# Substitutions in a minibinder against the methyltransferase RlmB

A tryptophan sits on a strand of the target, flanked by loops that carry several acidic side chains. The target is the 23S rRNA (guanosine(2251)-2'-O)-methyltransferase RlmB from the Terrabacteria group, and the binder has 63 residues. All structures and binding effects described here are computed, not measured.

Target sequence: MREESPLRTGRPVQPGDQRKARGGTSAPLAWRGDLLYGRNAVFEALRGMRSAHRLLVAEHMRVDQRVTLILQTADAKRISITRMPRSKLDELTQGANHQGVALEVSTFPYVPLDVIIDRPGTVLVLDHLQDPQNFGTLLRTAESCGVSGVIIPEDRAVAVTPAVVNASAGAVEYLRVAAVTNLSRALEELKRAGWWVVCLDSDTEASELFATDLPEPLALVVGAEGSGVGQHVRRRCDLVVRLPMLGRVASLNAATAGSIVLYELLRRSTRKNTNDPPLR

Starting binder: MRELTKEEVEKITDEVTESYRKNNWGFVQQLIRQNPEKAEEYIDQYFEYIKGRTKVMIRKAQE

Predicted structure:
Amino acid sequence: MREESPLRTGRPVQPGDQRKARGGTSAPLAWRGDLLYGRNAVFEALRGMRSAHRLLVAEHMRVDQRVTLILQTADAKRISITRMPRSKLDELTQGANHQGVALEVSTFPYVPLDVIIDRPGTVLVLDHLQDPQNFGTLLRTAESCGVSGVIIPEDRAVAVTPAVVNASAGAVEYLRVAAVTNLSRALEELKRAGWWVVCLDSDTEASELFATDLPEPLALVVGAEGSGVGQHVRRRCDLVVRLPMLGRVASLNAATAGSIVLYELLRRSTRKNTNDPPLR
Amino acid sequence: MRELTKEEVEKITDEVTESYRKNNWGFVQQLIRQNPEKAEEYIDQYFEYIKGRTKVMIRKAQE
Repeated sequence: MREESPLRTGRPVQPGDQRKARGGTSAPLAWRGDLLYGRNAVFEALRGMRSAHRLLVAEHMRVDQRVTLILQTADAKRISITRMPRSKLDELTQGANHQGVALEVSTFPYVPLDVIIDRPGTVLVLDHLQDPQNFGTLLRTAESCGVSGVIIPEDRAVAVTPAVVNASAGAVEYLRVAAVTNLSRALEELKRAGWWVVCLDSDTEASELFATDLPEPLALVVGAEGSGVGQHVRRRCDLVVRLPMLGRVASLNAATAGSIVLYELLRRSTRKNTNDPPLR
Repeated sequence: MRELTKEEVEKITDEVTESYRKNNWGFVQQLIRQNPEKAEEYIDQYFEYIKGRTKVMIRKAQE
């Protein structure tokens, strides 16, 4: 639990978060970092780059194969295991769906933008996404597609929080994520290093994805739900793409649309490397 | 930071230029078709990107 500790996940916490985050006492010693939860997120974090302090396990829970692997991995890595009543775990995770497990880890290790620039490849840029589920879904897809970096704004956007780690099924633990103060400036740096900027938007003037050549390397910009890509970021776009829409509903969920584009990029890259004939 | 030989610099430059052209020339032609009035801008941008990418690769090789 968090007492008077001045340190947290490496980010300021809004006052409102403090009310919902608490409830009683934490571990015997103050821990400074994140409390990850959920079986998939915990398993991947145990295998990932973060330092793990302690695995929390609900008493009397059903042990399936995933929980067995979590326990074995923690034991092999000599990570302390603490059992507690489910109600205590509910309290510590603020009522999240922890599935009986949580893991105390160091803060998320954001990288400087230069680390991303030093590696050629597709970069995912998230322009003020607010919904942790959308963010997590895109991160999961990005990891599956071999995206080389993810860029998010520091302010007024969802961060890599335990909710996001959970929503990504832990995939974010394997991604390079840069949090930048100014997305437009970050895009300028990418362009100077050889990236083209492609923005995903339902704008009627956008080019249809499947009928459009795409550059390599590229930075794919996905905008906020409803408001789309911001004006300053839009000015950095070399191409705006949309998905074809045959129905009456004018838009897709941002995570769904972004995931489709990421897999189309993967499909195109795979075909170039194998010289396979075009799929029908 | 180590010094690169002439051969290493030439290899990096050739590889970046060839790969970038292969990957992006069709894309640039598409942009020109869509906005012919910006053709010179797109060509300038294309070569600016080759220059920028080459600099990154040179720096990385010097590490």

The tryptophan is the target's W196, and both binder helices reach it. Each step makes one substitution in the working design, the best binder so far, and is judged against it.

## V28F

Would V28F strengthen the binder's grip on the target? No, the predicted grip is far weaker. V28, on helix 1, rests against the target's W196. With phenylalanine there, no reliable bound arrangement emerges, perhaps because the ring is too bulky for the space.

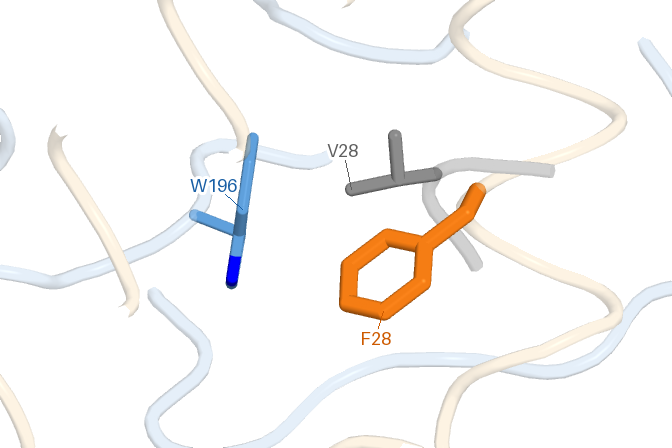
V28F beside the target's W196, with the old side chain gray, the new one orange and target residues blue. These views use one predicted model apiece and draw its polar contacts as dashes; the text goes by what most predictions agree on, which may be fewer bonds.

## N24S

Is N24S likely to harm binding? No, it is predicted to help greatly. On helix 1, asparagine touches the target's P215 and hydrogen-bonds to the backbone of E216. Serine gives up P215 but keeps that bond, and it also packs against W196 and hydrogen-bonds to it.

Nearby, the binder's N23 and F27 gain backbone hydrogen bonds with the target's E216 and D213, while its Y20 lets go of W196 and its Q34 of S207. The shorter side chain probably lets the helix settle closer to the target loop. N24S joins the working design.

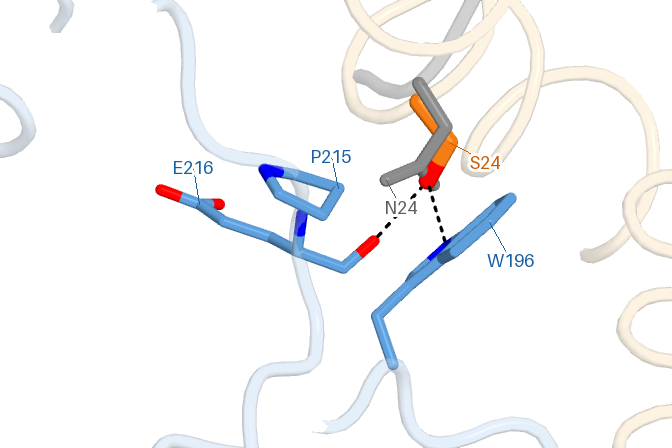
N24S with the target's W196, P215 and E216.

## V56S

Does V56S cost us anything in binding? Yes, the predicted loss is large. V56, on helix 2, packs against the target's I117 and A193, which serine hardly reaches. A small polar group is probably a poor cover for this nonpolar patch.

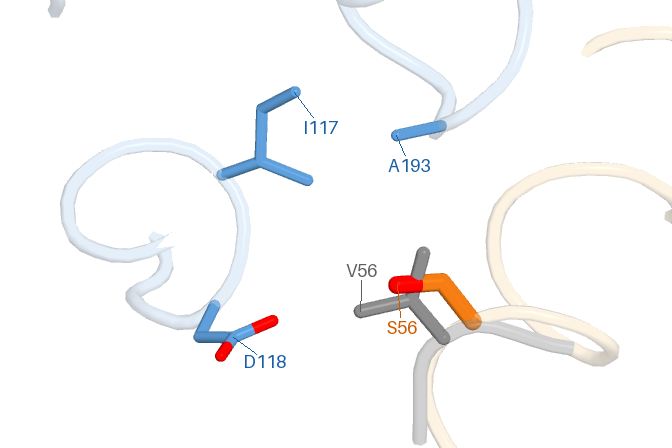
V56S with the target's I117, D118 and A193.

## Y46E

Will Y46E let the binder engage the target more strongly? No, far less strongly in the prediction. Y46, on helix 2, lies against the target's W196, and the glutamate variant cannot be placed on the target with confidence. Trading an aromatic ring for a negative charge likely disrupts the packing around the tryptophan.

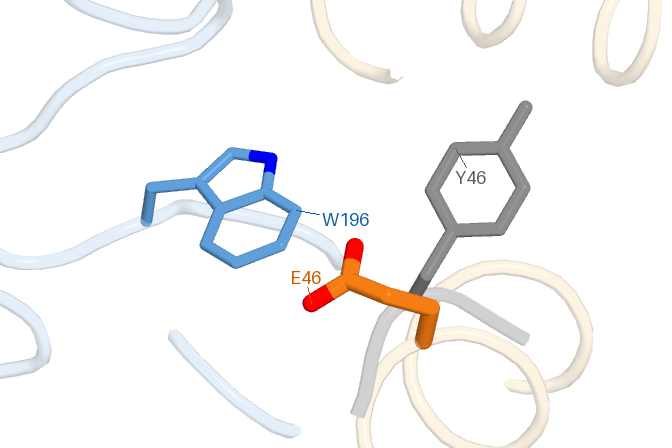
Y46E near the target's W196, with the variant laid onto the earlier design's pose.

## R59W

Does R59W make this binder stickier? No, it is predicted to be about equally sticky. R59, late in helix 2, forms a salt bridge with the target's D118, whereas tryptophan finds no lasting contact. The binder's K60 switches from the backbone of D118 to a salt bridge with it, which may compensate. The working design keeps R59.

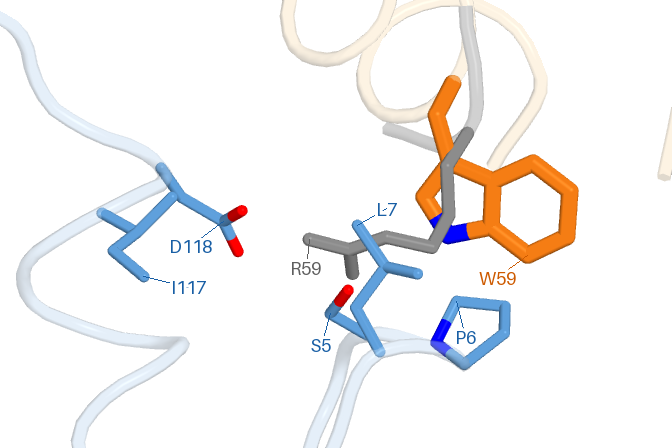
R59W with the target's S5, P6, L7, I117 and D118.

## R59K

Would R59K tighten the grip? No, predicted binding stays roughly where it was. Lysine keeps the positive charge but loses the salt bridge to the target's D118, and no new bridge replaces it. That pairing therefore seems dispensable.

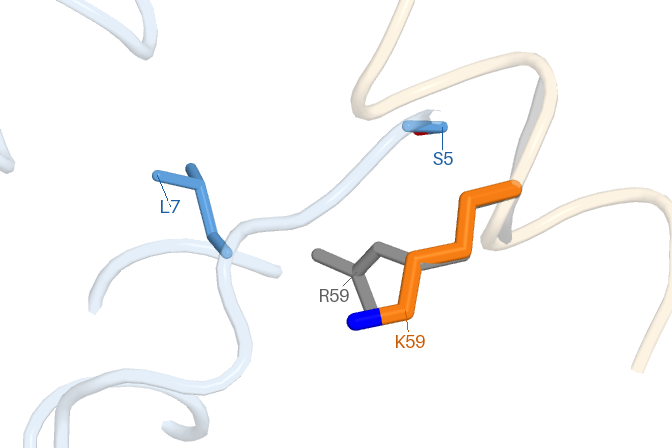
R59K with the target's S5 and L7, the old binder laid onto the new pose.

## Y49R

Is Y49R likely to be harmful to binding? No, it is predicted to be beneficial. On helix 2, tyrosine lies across the target's K191, G194, W195 and W196 and hydrogen-bonds to D238. Arginine keeps most of that packing, forms a salt bridge with D238 and hydrogen-bonds to the backbone of W195. The binder's Q45 also comes to rest on W196.

Arginine's long stem and charged tip appear to suit this spot well enough to outweigh the like charge of the target's K191. The working design now carries N24S/Y49R.

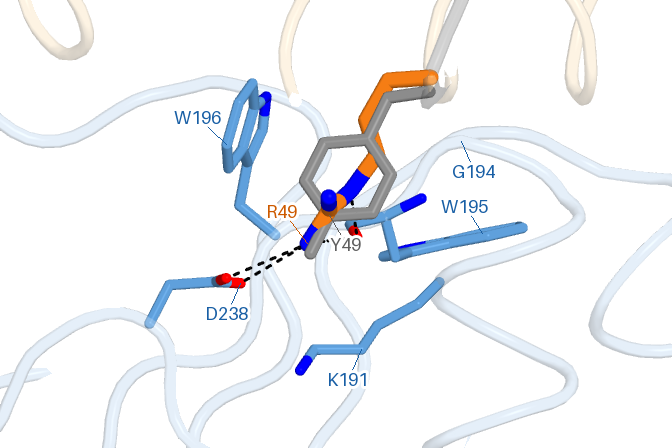
Y49R with the target's K191, G194, W195, W196 and D238.

## R53K

Does R53K cost any binding? No, predicted binding holds. R53, on helix 2, hydrogen-bonds to the backbone of the target's I117, while lysine only grazes A193 and G194. The binder's V56 also slips off I117, so neither contact with I117 looks essential. R53 stays.

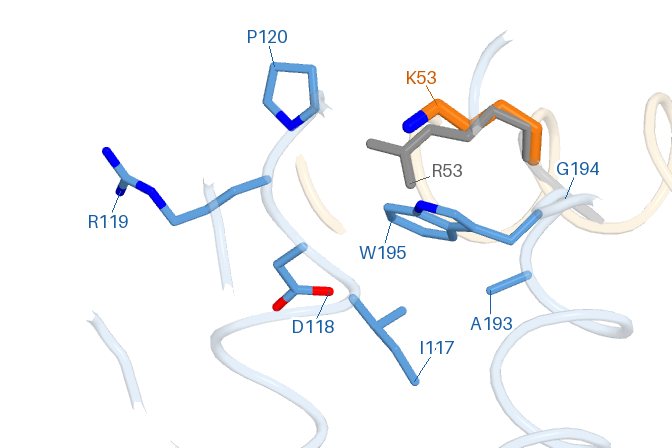
R53K with target residues including I117, A193 and G194.

## Q45W

Will Q45W let the binder engage more strongly? No, about as strongly, by prediction. Glutamine on helix 2 packs against the target's W196, and tryptophan touches both W196 and D238. There seems to be room for a large ring but no reward for it, and Q45 remains.

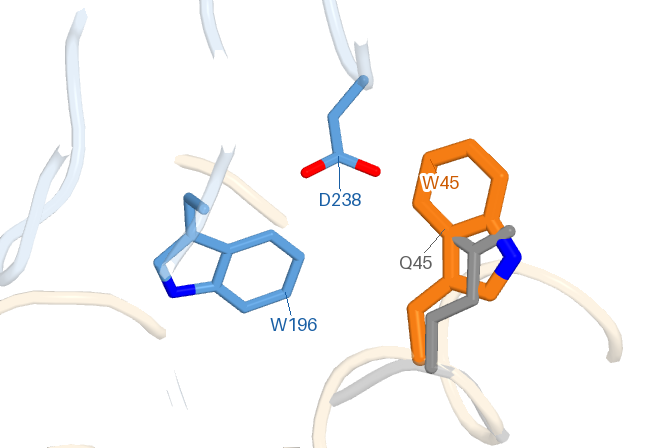
Q45W with the target's W196 and D238.

## K60H

Does K60H make the binder stickier to the target? No, its predicted stickiness is about the same. K60, near the end of helix 2, leans on the target's D118 and hydrogen-bonds to its backbone. Histidine makes no persistent contact, and the binder's V56 loses I117. This edge of the interface appears to contribute little, and the substitution is set aside.

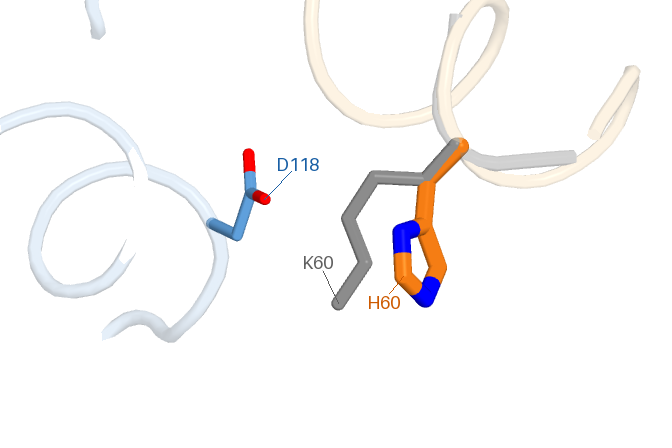
K60H with the target's D118.

## R49F

Would R49F strengthen the binder's hold? No, it greatly weakens the predicted hold. Phenylalanine covers the target's K191, G194, W195 and W196, but cannot form arginine's salt bridge with D238 or its hydrogen bond to the W195 backbone. The binder's Y46 also loses W196. Although its Q45 picks up a hydrogen bond to D238, packing without a polar tip at position 49 seems insufficient.

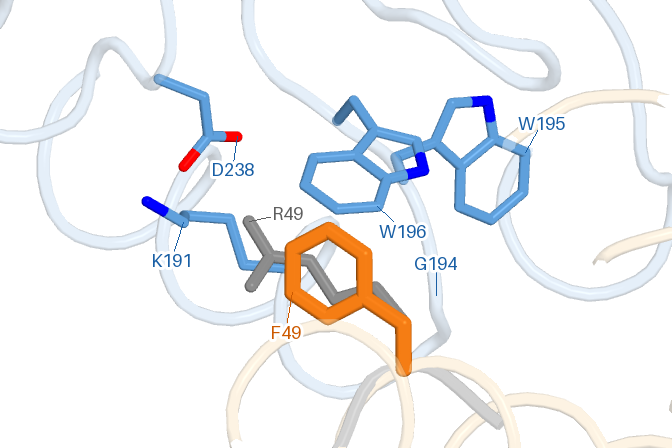
R49F with the target's K191, G194, W195, W196 and D238.

## K60R

Is K60R likely to hurt binding? No, it is predicted to be neutral. Arginine repeats lysine's packing and backbone hydrogen bond at the target's D118, while bringing its charge near the target's R119. Neither this nor histidine makes a clear difference, so K60 stays.

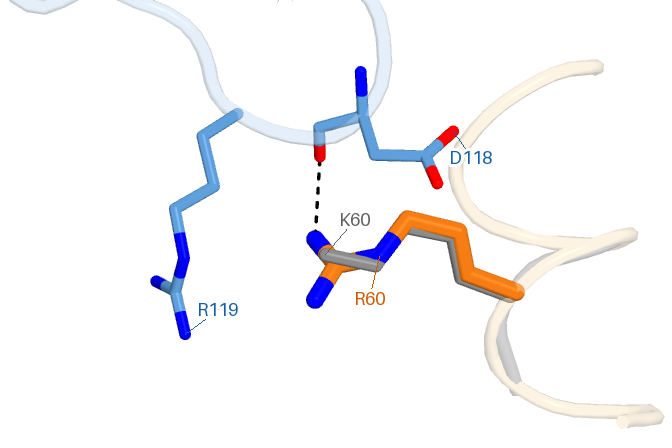
K60R with the target's D118 and R119.

## Q30M

Does Q30M cost us any binding? No cost is predicted, and no gain. Q30, on helix 1, packs against the target's T212 and D213 and hydrogen-bonds to the D213 backbone. Methionine, similar in length, keeps the packing without the bond, suggesting that the bond matters little. The working design retains Q30.

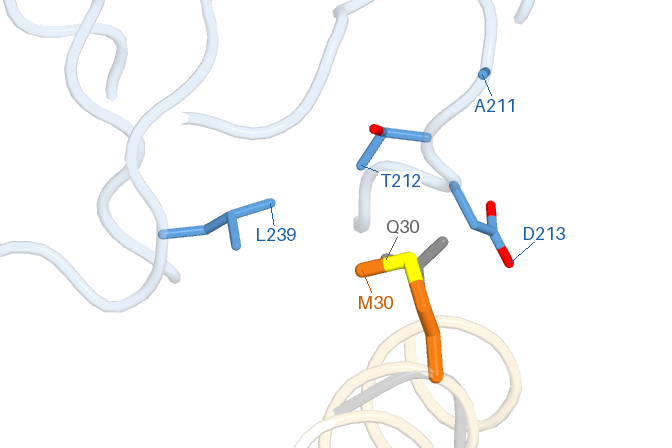
Q30M with the target's A211, T212, D213 and L239.

## N23D

Will N23D make the binder engage more strongly? No, modelled engagement is about level. On helix 1, both side chains pack against the target's E216, and the backbone hydrogen bond to it persists. Aspartate turns a hydrogen bond with the target's K272 into a salt bridge, but puts negative charge beside E216. The two effects may cancel, and N23 is kept.

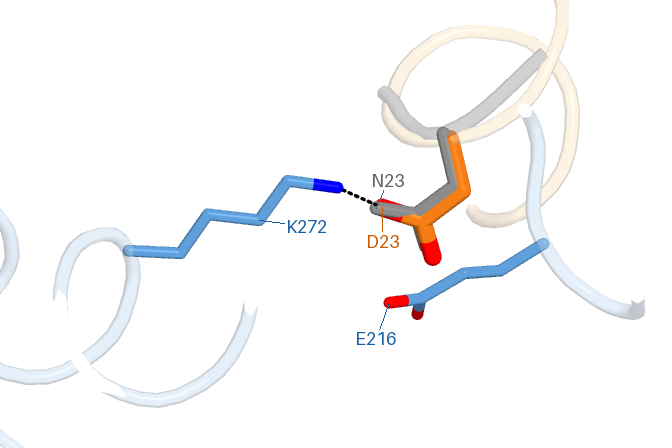
N23D with the target's E216 and K272.

## R49W

Does R49W make this binder stickier? No, it is predicted to be far less sticky. Tryptophan packs along the target's K191, G194, W195 and W196 and even keeps the hydrogen bond to the W195 backbone. It loses the salt bridge with D238, however, and the binder's Y46 again comes off W196. Tyrosine and arginine both bond to D238, whereas phenylalanine and tryptophan do not, which points to that aspartate as the important partner.

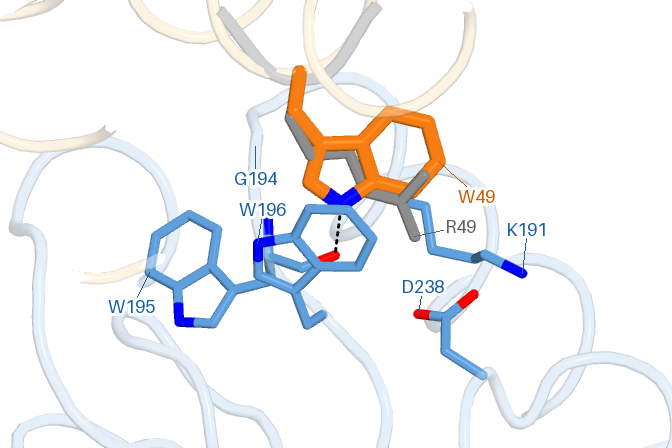
R49W with the target's K191, G194, W195, W196 and D238.

## N24S/Y49R and what the target wants

The best design overall carries N24S/Y49R. It is predicted to bind far better than the starting binder, with a confidently modelled interface.

Final binder: MRELTKEEVEKITDEVTESYRKNSWGFVQQLIRQNPEKAEEYIDQYFERIKGRTKVMIRKAQE

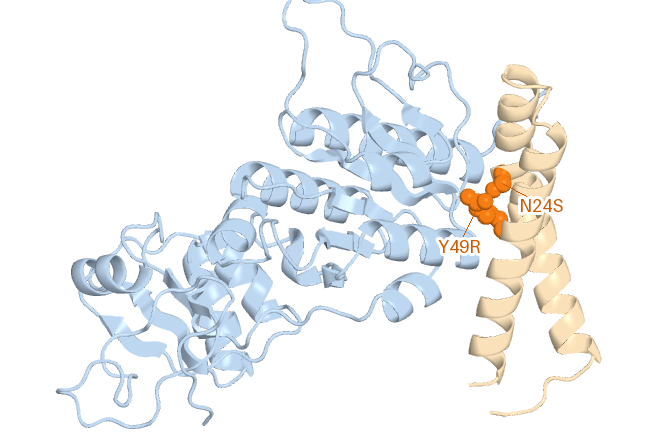
The whole final complex, with the target pale blue, the binder pale orange and the substituted side chains S24 and R49 as orange spheres.

The predictions favor a close fit around the target's W196: a small hydrogen-bonding serine at binder position 24, a compact valine at 28 and tyrosine at 46. Binder residues Y20 and F27 also line the site but were never varied. At 49, the predictions favor arginine, which lies along the target surface and pairs with D238. At 56, they favor nonpolar valine over the target's I117 and A193.

Binder positions 23, 30, 45, 53, 59 and 60 tolerate the substitutions tried, with no clear predicted gain. The changes to avoid are a bulky ring at 28, a negative charge at 46, a small polar side chain at 56, and a ring at 49 that offers D238 no bond.